The target was a sulfurtransferase from Microbulbifer.

Target sequence: MYSNLENPPWQLIDARDRQRFAGTEEPLDPIAGHIPTAINKPWRGVTRDDGRLKSRDELLFHWQDIPADDRLVNYCGSGVTACVNLFSLHLIGRTDALLYPGSWSDWCAHIIHPQEADVAG

Starting minibinder: SEEIREIARILRRFLARLSRRALESLLAAMLRESESGDVDLNAILRSYFGQILAPQNYEEAQERVDSFSPEEFRELVDAAF

Predicted complex (target, then binder):
């Protein structure tokens, strides 16, 4: 048994659409792209086409590519769609997943104004 | 889609000050709805936006959002968050 049972590796999950994650479109925030090491899981992926939530079995399949022992930190642009991803993770039993409420907007502020962002934080 | 982006800017102004507690309340609301069975996520999010917009007297924006198709609403959510 090594130390990973008490300190699981972190994995950032970006709930934004693919174009904002890739940096090919950024209509709202000052920097295009995503937080380094993040994996894109757009929030729409937990819904059916009619906007209803996928079944638990469908959600298990949706999240199967994310290692089970990683502690997940969810973000988006401002935190709301990260809550959608977080909700779907809770339904499949990953209740230790976390939220980064400031999300991409806060990350951009830290890049642009690192001293002021610490104070605002 | 320019109308959607304009409404998204209005929503972001109010959402930029959301506390962790407010976001945790949204999560709790979604979990409560899941106890009753099939979850209509669009309906939950529309209700949440109404709670944000109603006290701010943006009734015209709220009426327009309420008339959006499911796809238009998802575009709004992508643009706002």
């Amino acid at each position: 048994m090594y130390s990973n049972l008490e300190n699981p590796p972190w994995q950032l999950i970006d709930a934004r659409d693919r174009q904002r994650f890739a940096g090919t479109e950024e209509p709202l925030d000052p920097i295009a792209g995503h937080i380094p090491t993040a994996i894109n899981k757009p929030w729409r992926g937990v819904t059916r086409d009619d906007g209803r939530l996928k079944s638990r079995d469908e959600l298990l399949f949706h999240w199967q590519d994310i290692p089970a022992d990683d502690r997940l930190v969810n973000y988006c642009g401002s935190g709301v769609t990260a809550c959608v991803n977080l909700f779907s993770l809770h339904l499949i039993g990953r209740t230790d997943a976390l939220l980064y409420p400031g999300s991409w907007s806060d990350w951009c502020a830290h890049i642009i104004h690192p001293q002021e962002a610490d104070v605002a934080g | 889609s320019e109308e959607i982006r304009e409404i998204a800017r209005i929503l972001r102004r109010f959402l930029a000050r959301l506390s962790r507690r407010a976001l945790e309340s949204l999560l709790a609301a979604m979990l409560r709805e899941s106890e009753s069975g099939d979850v209509d996520l669009n309906a939950i999010l529309r209700s949440y936006f109404g709670q944000i917009l109603a006290p701010q007297n943006y009734e015209e924006a709220q009426e327009r959002v309420d008339s959006f198709s499911p796809e238009e609403f998802r575009e709004l959510v992508d643009a706002a968050f």

All structures here were modeled, and the binding outcomes drawn from them are predictions rather than measurements.

The first candidate, R20D/D66R, had lower predicted affinity than the starting design. Binder R20 had rested against target P101, which the shorter aspartate hardly reached, and binder R12 also lost its hydrogen bond to target S105. Position 66 made no lasting contact with either side chain, so R20D seemed the likelier cause.

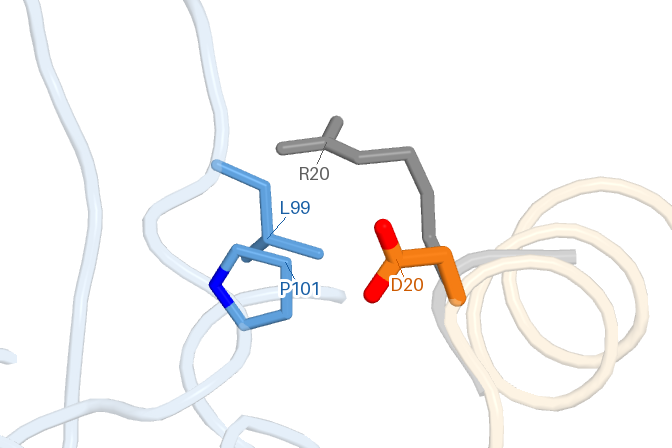
R20D is shown near target L99 and P101, with the old side chain in gray, the new one in orange and target residues in blue. The close-ups each come from a single predicted structure, whose polar contacts are dashed; some don't hold up in repeat predictions, and the text doesn't count them.

With L23Y/L26W/E75D, predicted affinity was far lower than for the start, and the binder could not be placed reliably. Its L23 had nestled among target G79, V80, C83, L99 and P101, while L26 grazed target V80 and C83. Two large aromatics may have overcrowded this patch. Binder E75 had only brushed target R44.

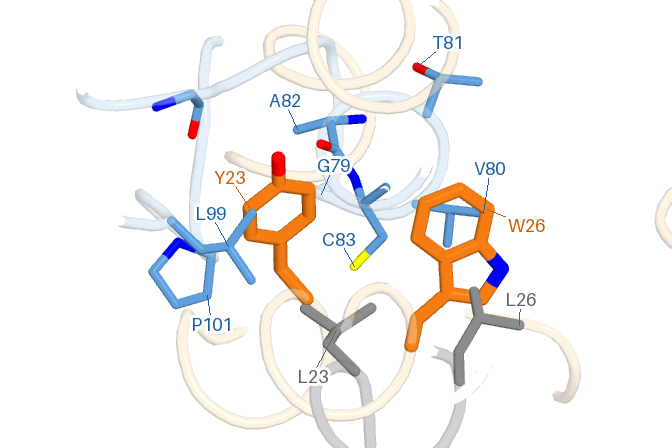
L23Y and L26W are overlaid on the earlier pose, near target G79, V80, C83, L99 and P101.

R12I/S34A/R74W also had much lower predicted affinity, leaving the binding arrangement uncertain. Binder R12 had formed a salt bridge with target D29 and a hydrogen bond with S105, neither available to an isoleucine side chain. Binder S34 had touched target F87, and R74 had lain against target W43 and R44. Any of these substitutions could have contributed.

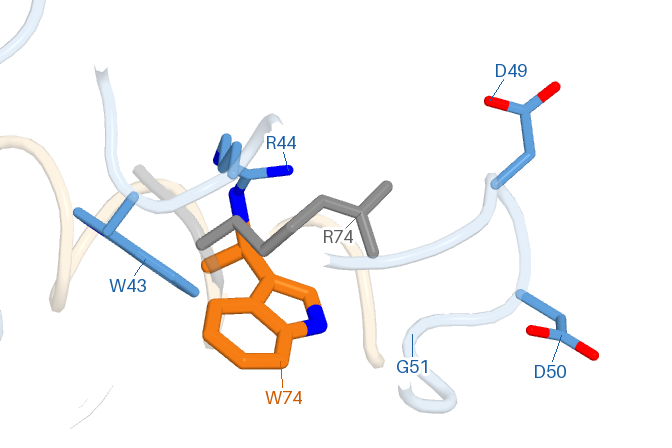
R74W is shown with target W43, R44, D49, D50 and G51.

Predicted affinity was far below the start for R12P/S34N/F81A, which yielded no dependable complex. Proline removed the charge that paired with target D29 and could have distorted the binder's first helix. Alanine removed the ring with which binder F81 covered target V80 and T81, and asparagine needed more room beside target F87.

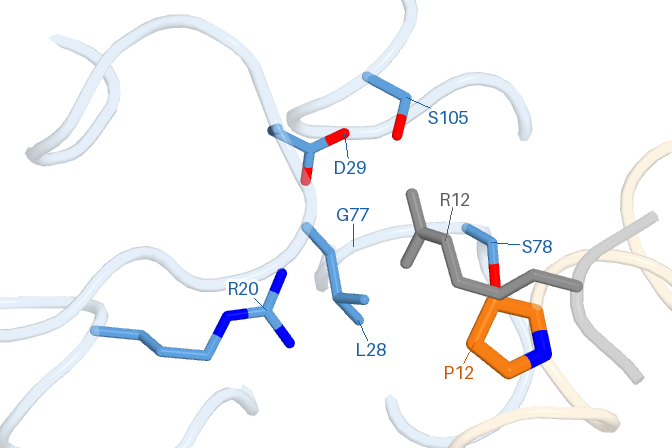
R12P is superimposed on the earlier pose, with target R20, L28, D29 and S105 nearby.

R9D/D78N gave lower predicted affinity than the start. Binder R9 had leaned on target L28, a contact that aspartate did not keep. Binder N78 still hydrogen-bonded to target W43 and replaced a like-charge encounter with target D17 by a hydrogen bond, but it lost the salt bridge to target R44. That trade may have been unfavorable, though R9D could also have mattered.

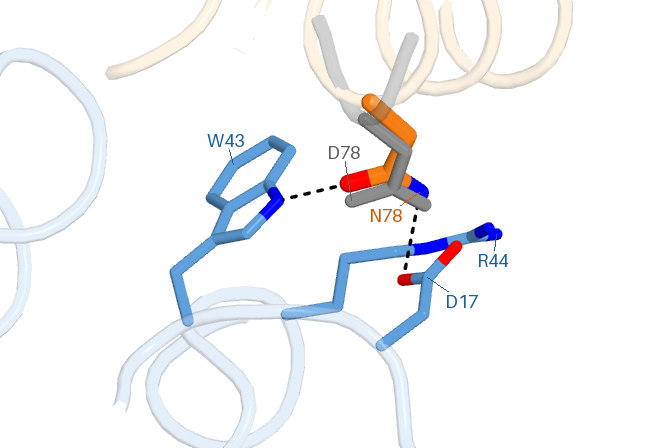
D78N is shown among target D17, W43 and R44.

For R12W/L45I/F81E, predicted affinity was much lower, and no trustworthy pose emerged. Tryptophan could not supply binder R12's salt bridge to target D29, and glutamate put a charge where binder F81 had met the nonpolar surface of target V80. L45I also reshaped a side chain lying against target W43, so the cause remained unresolved.

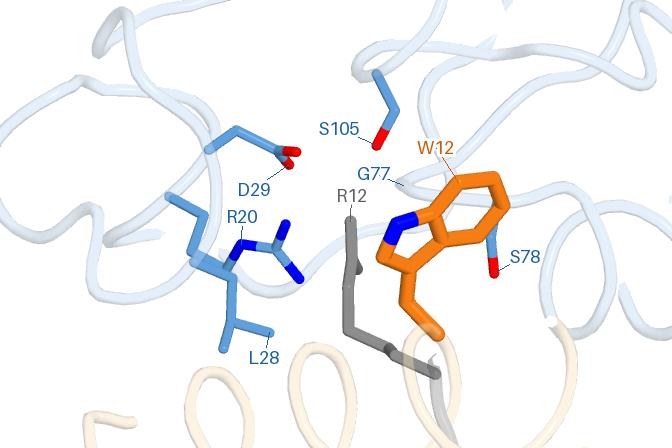
R12W is laid onto the earlier pose beside target R20, L28, D29 and S105.

L26Y/E75A left predicted affinity far lower than the start and the binder's placement in doubt. The old contacts explained little, since binder L26 only skimmed target V80 and C83, and E75 scarcely reached target R44. Tyrosine may have been too large, as suspected for tryptophan, but both candidates had also changed position 75.

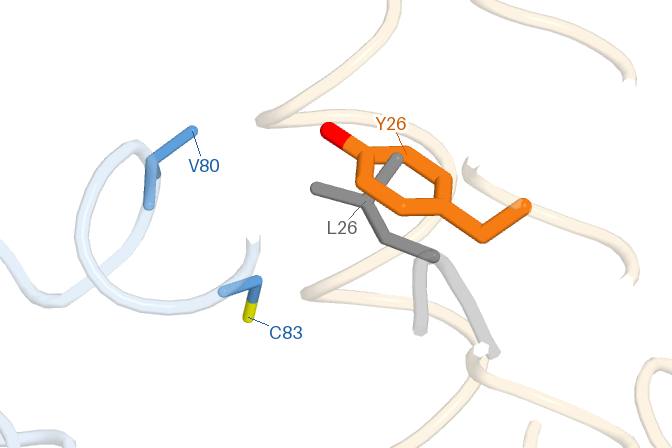
L26Y is shown next to target V80 and C83.

R74F gave higher predicted affinity than the start and became the current lead. Binder R74 had hydrogen-bonded to the backbone of target D49, but it also held a positive charge close to target R44. Phenylalanine gave up that bond, kept the contacts with target W43 and R44, and reached T47 and G51. Binder N42 also gained a backbone hydrogen bond with target G51.

Relief of charge repulsion and a well-fitting ring were plausible reasons for the gain. Tryptophan had removed the same charge earlier, but it was bulkier and came with two other substitutions.

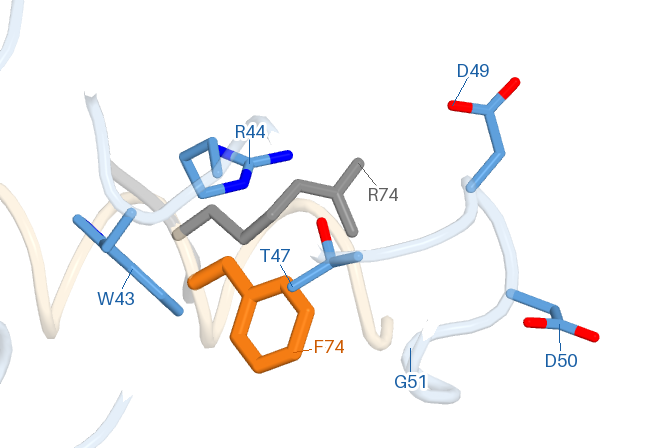
R74F is shown with target W43, R44, T47, D49, D50 and G51.

Adding F49M/P70Q made predicted affinity higher again, and this candidate became the current lead. Binder P70 had simply rested on target D50, whereas glutamine hydrogen-bonded to the backbone of target D49 and G51. Its amide could donate hydrogen bonds, which proline could not. Position 49 of the binder had no stable target contact before or after, so P70Q offered the more direct explanation, although it was not tested alone.

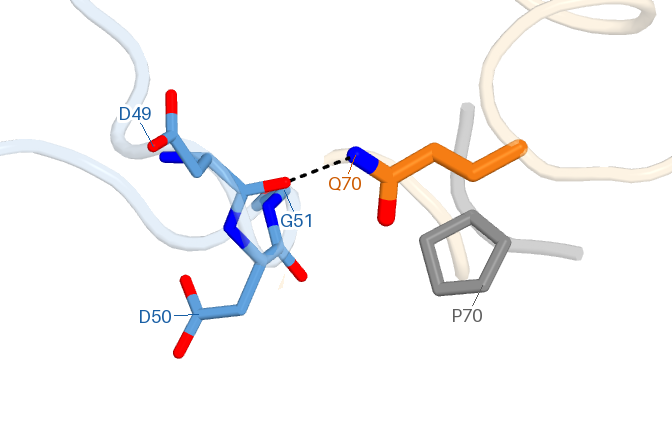
P70Q is shown beside target D49, D50 and G51.

R12Y/L26Y/V39Q had far lower predicted affinity than the current lead, with no reliable binding geometry. It again removed binder R12's salt bridge to target D29 and put a large ring at position 26, by target V80. Binder V39 had paired with target L53 through both a backbone hydrogen bond and nonpolar contact, and a polar glutamine probably suited the latter less well.

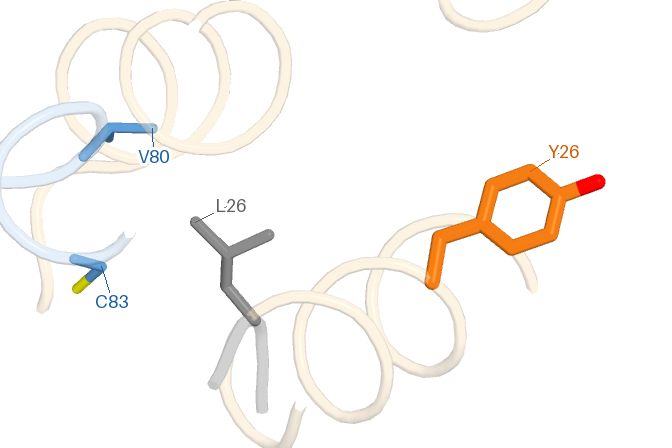
L26Y is overlaid on the earlier pose near target V80 and C83.

On its own, L45V resulted in lower predicted affinity. Valine still touched target W43, and a few nonpolar contacts appeared elsewhere. However, binder Q70 and F74 lost their interactions with target G51, and binder D78 lost its hydrogen bond to target W43. The shorter, branched side chain may have shifted how the neighboring helices sat on the target.

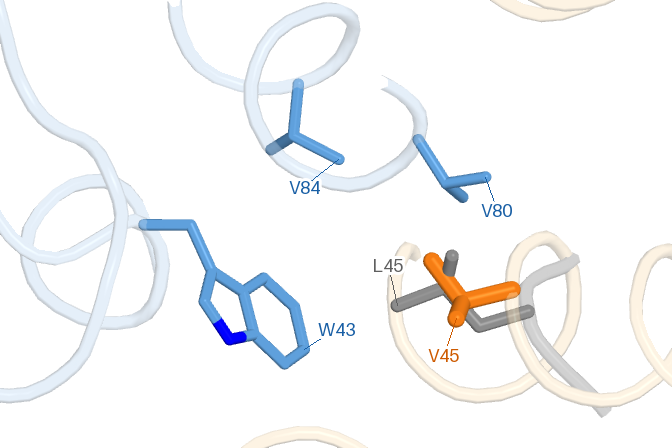
L45V is shown with target W43, V80 and V84.

Predicted affinity was much lower with L41R/Q70R, and the complex could not be modeled with confidence. Binder L41 had lain against target L53 and V84 while its backbone bonded to target G51. Arginine brought a long, charged side chain into that hydrophobic spot, a plausible mismatch. Q70R also replaced the amide that had bonded to the backbone of target D49 and G51.

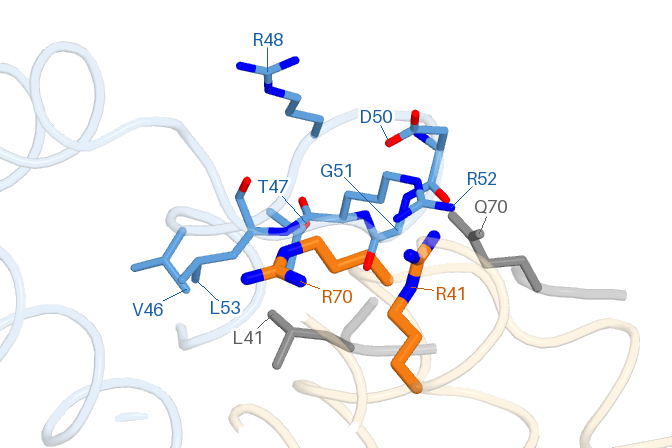
L41R and Q70R are superimposed on the earlier pose, near target T47, D50, G51, R52 and L53.

D40G/V77F likewise had far lower predicted affinity and no convincing pose. Binder D40 made only slight contact with target G51 and R52 in the current lead, but glycine could have loosened the loop between two backbone anchors, binder V39 and L41. Binder V77 already touched target W43, so phenylalanine may have lacked room.

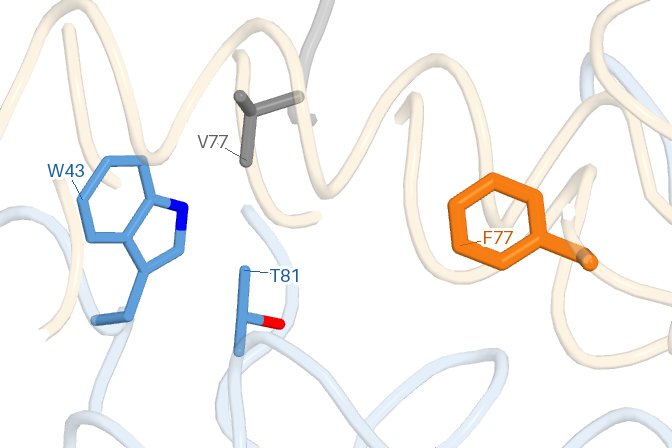
V77F is laid onto the earlier pose beside target W43 and T81.

With F14L/N42A/Q70R, predicted affinity was essentially unchanged, and the current lead was kept. Binder position 14 stayed off the interface, and A42 retained the hydrogen bond to target G51, as expected for a bond made by the backbone. Binder R70 lay against target D50 and bonded to its backbone instead, while binder D78 lost its salt bridge to target R44. Tolerance of Q70R here suggested that L41R had been the main problem in their earlier pairing.

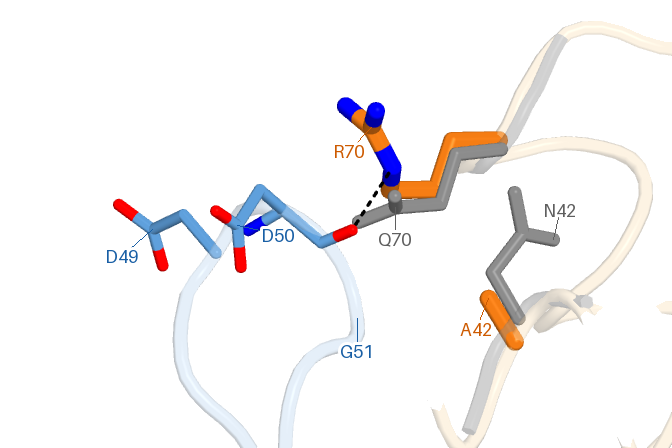
Q70R and N42A are shown with target D49, D50 and G51.

The single substitution D78L gave lower predicted affinity. Leucine touched target R20 and P27, but gave up the aspartate's hydrogen bond to target W43 and salt bridge with R44. Binder Q70 and F74 also let go of target G51. Despite the nearby negative charge of target D17, this site appeared to prefer a carboxylate, consistent with the earlier asparagine result.

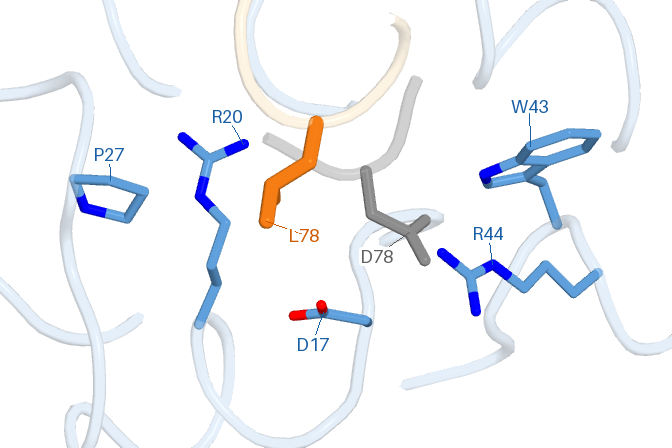
D78L is shown among target D17, R20, P27, W43 and R44.

M30L/Y48F/A79T had higher predicted affinity and took over as the current lead. Binder L30 kept methionine's contact with target F87 but not those with C83 and V84, while binder L26 now reached target C83. Binder F48 stayed against target V80, without tyrosine's hydroxyl, and T79 settled onto target P27, which alanine had hardly reached. A better nonpolar fit may have helped, but no single substitution could be credited.

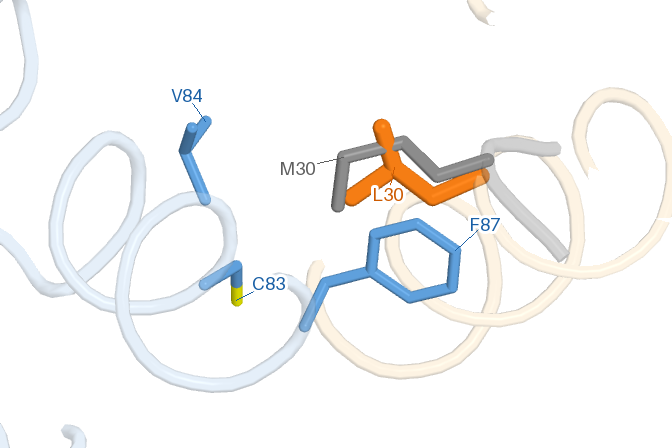
M30L is shown with target C83, V84 and F87.

For L30W/N42Y/D78Q, predicted affinity was far lower than for the current lead, and the binder adopted a different pose. None of the new residues held a lasting target contact. Previously, binder L30 had met target F87, N42 had bonded to target G51, and D78 had engaged target R20, W43 and R44. Added bulk and the missing carboxylate could both have disfavored the original arrangement.

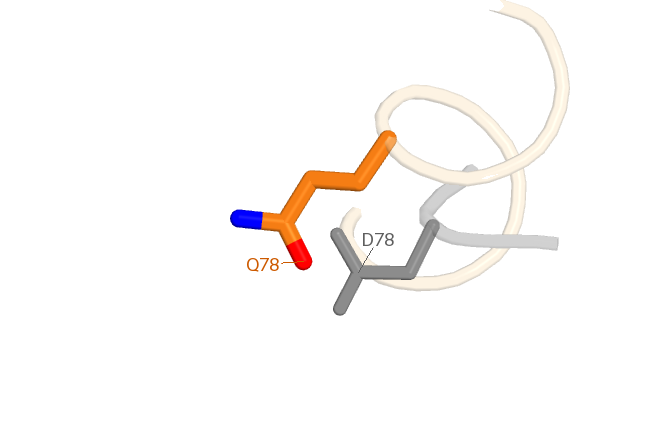
D78Q is shown with the old binder laid onto the new pose, where no target residue is close enough to be drawn.

The best design overall therefore carried M30L/Y48F/F49M/P70Q/R74F/A79T. Its predicted affinity was far higher than the start's, and its interface was modeled with confidence.

Final sequence: SEEIREIARILRRFLARLSRRALESLLAALLRESESGDVDLNAILRSFMGQILAPQNYEEAQERVDSFSQEEFFELVDTAF

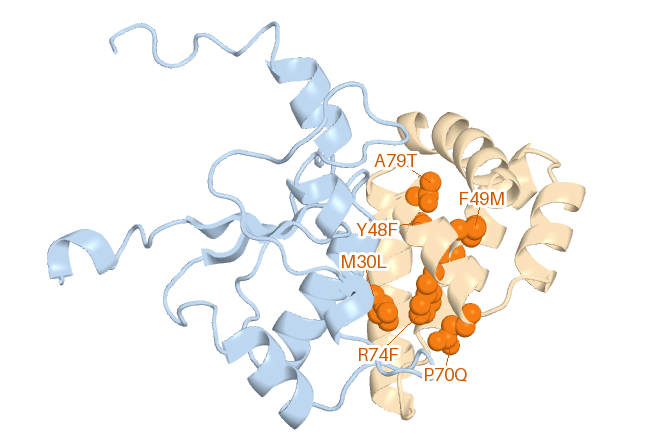
The whole final complex is shown with the target in pale blue, the binder in pale orange and the side chains that differ from the start as orange spheres.

Taken together, the predictions favored close-fitting nonpolar side chains along target V80, C83, V84, L86 and F87. These came from the binder's leucines at 23, 26, 27, 30, 31 and 41 and phenylalanines at 48 and 81. Around target W43 and R44, they favored binder L45, V77 and a phenylalanine at 74, whose advantage over arginine was shown in isolation.

The favored polar anchors were binder D78 against target W43 and R44, and a hydrogen-bond donor such as glutamine at 70 facing the backbone of target D49 to G51. The best design also kept salt bridges from binder R12 to target D29 and from binder E71 to target R44. Backbone bonds joined binder 39, 41 and 42 to target L53 and G51, and binder 81 to target G77 and S78.

The clearest changes to avoid, on these predictions, were shortening binder L45 and replacing D78 with a hydrophobic residue. Large aromatics at binder 23, 26, 30 or 77, a charge at 41, and loss of R12 or F81 also accompanied much lower predicted affinity, though always alongside other substitutions.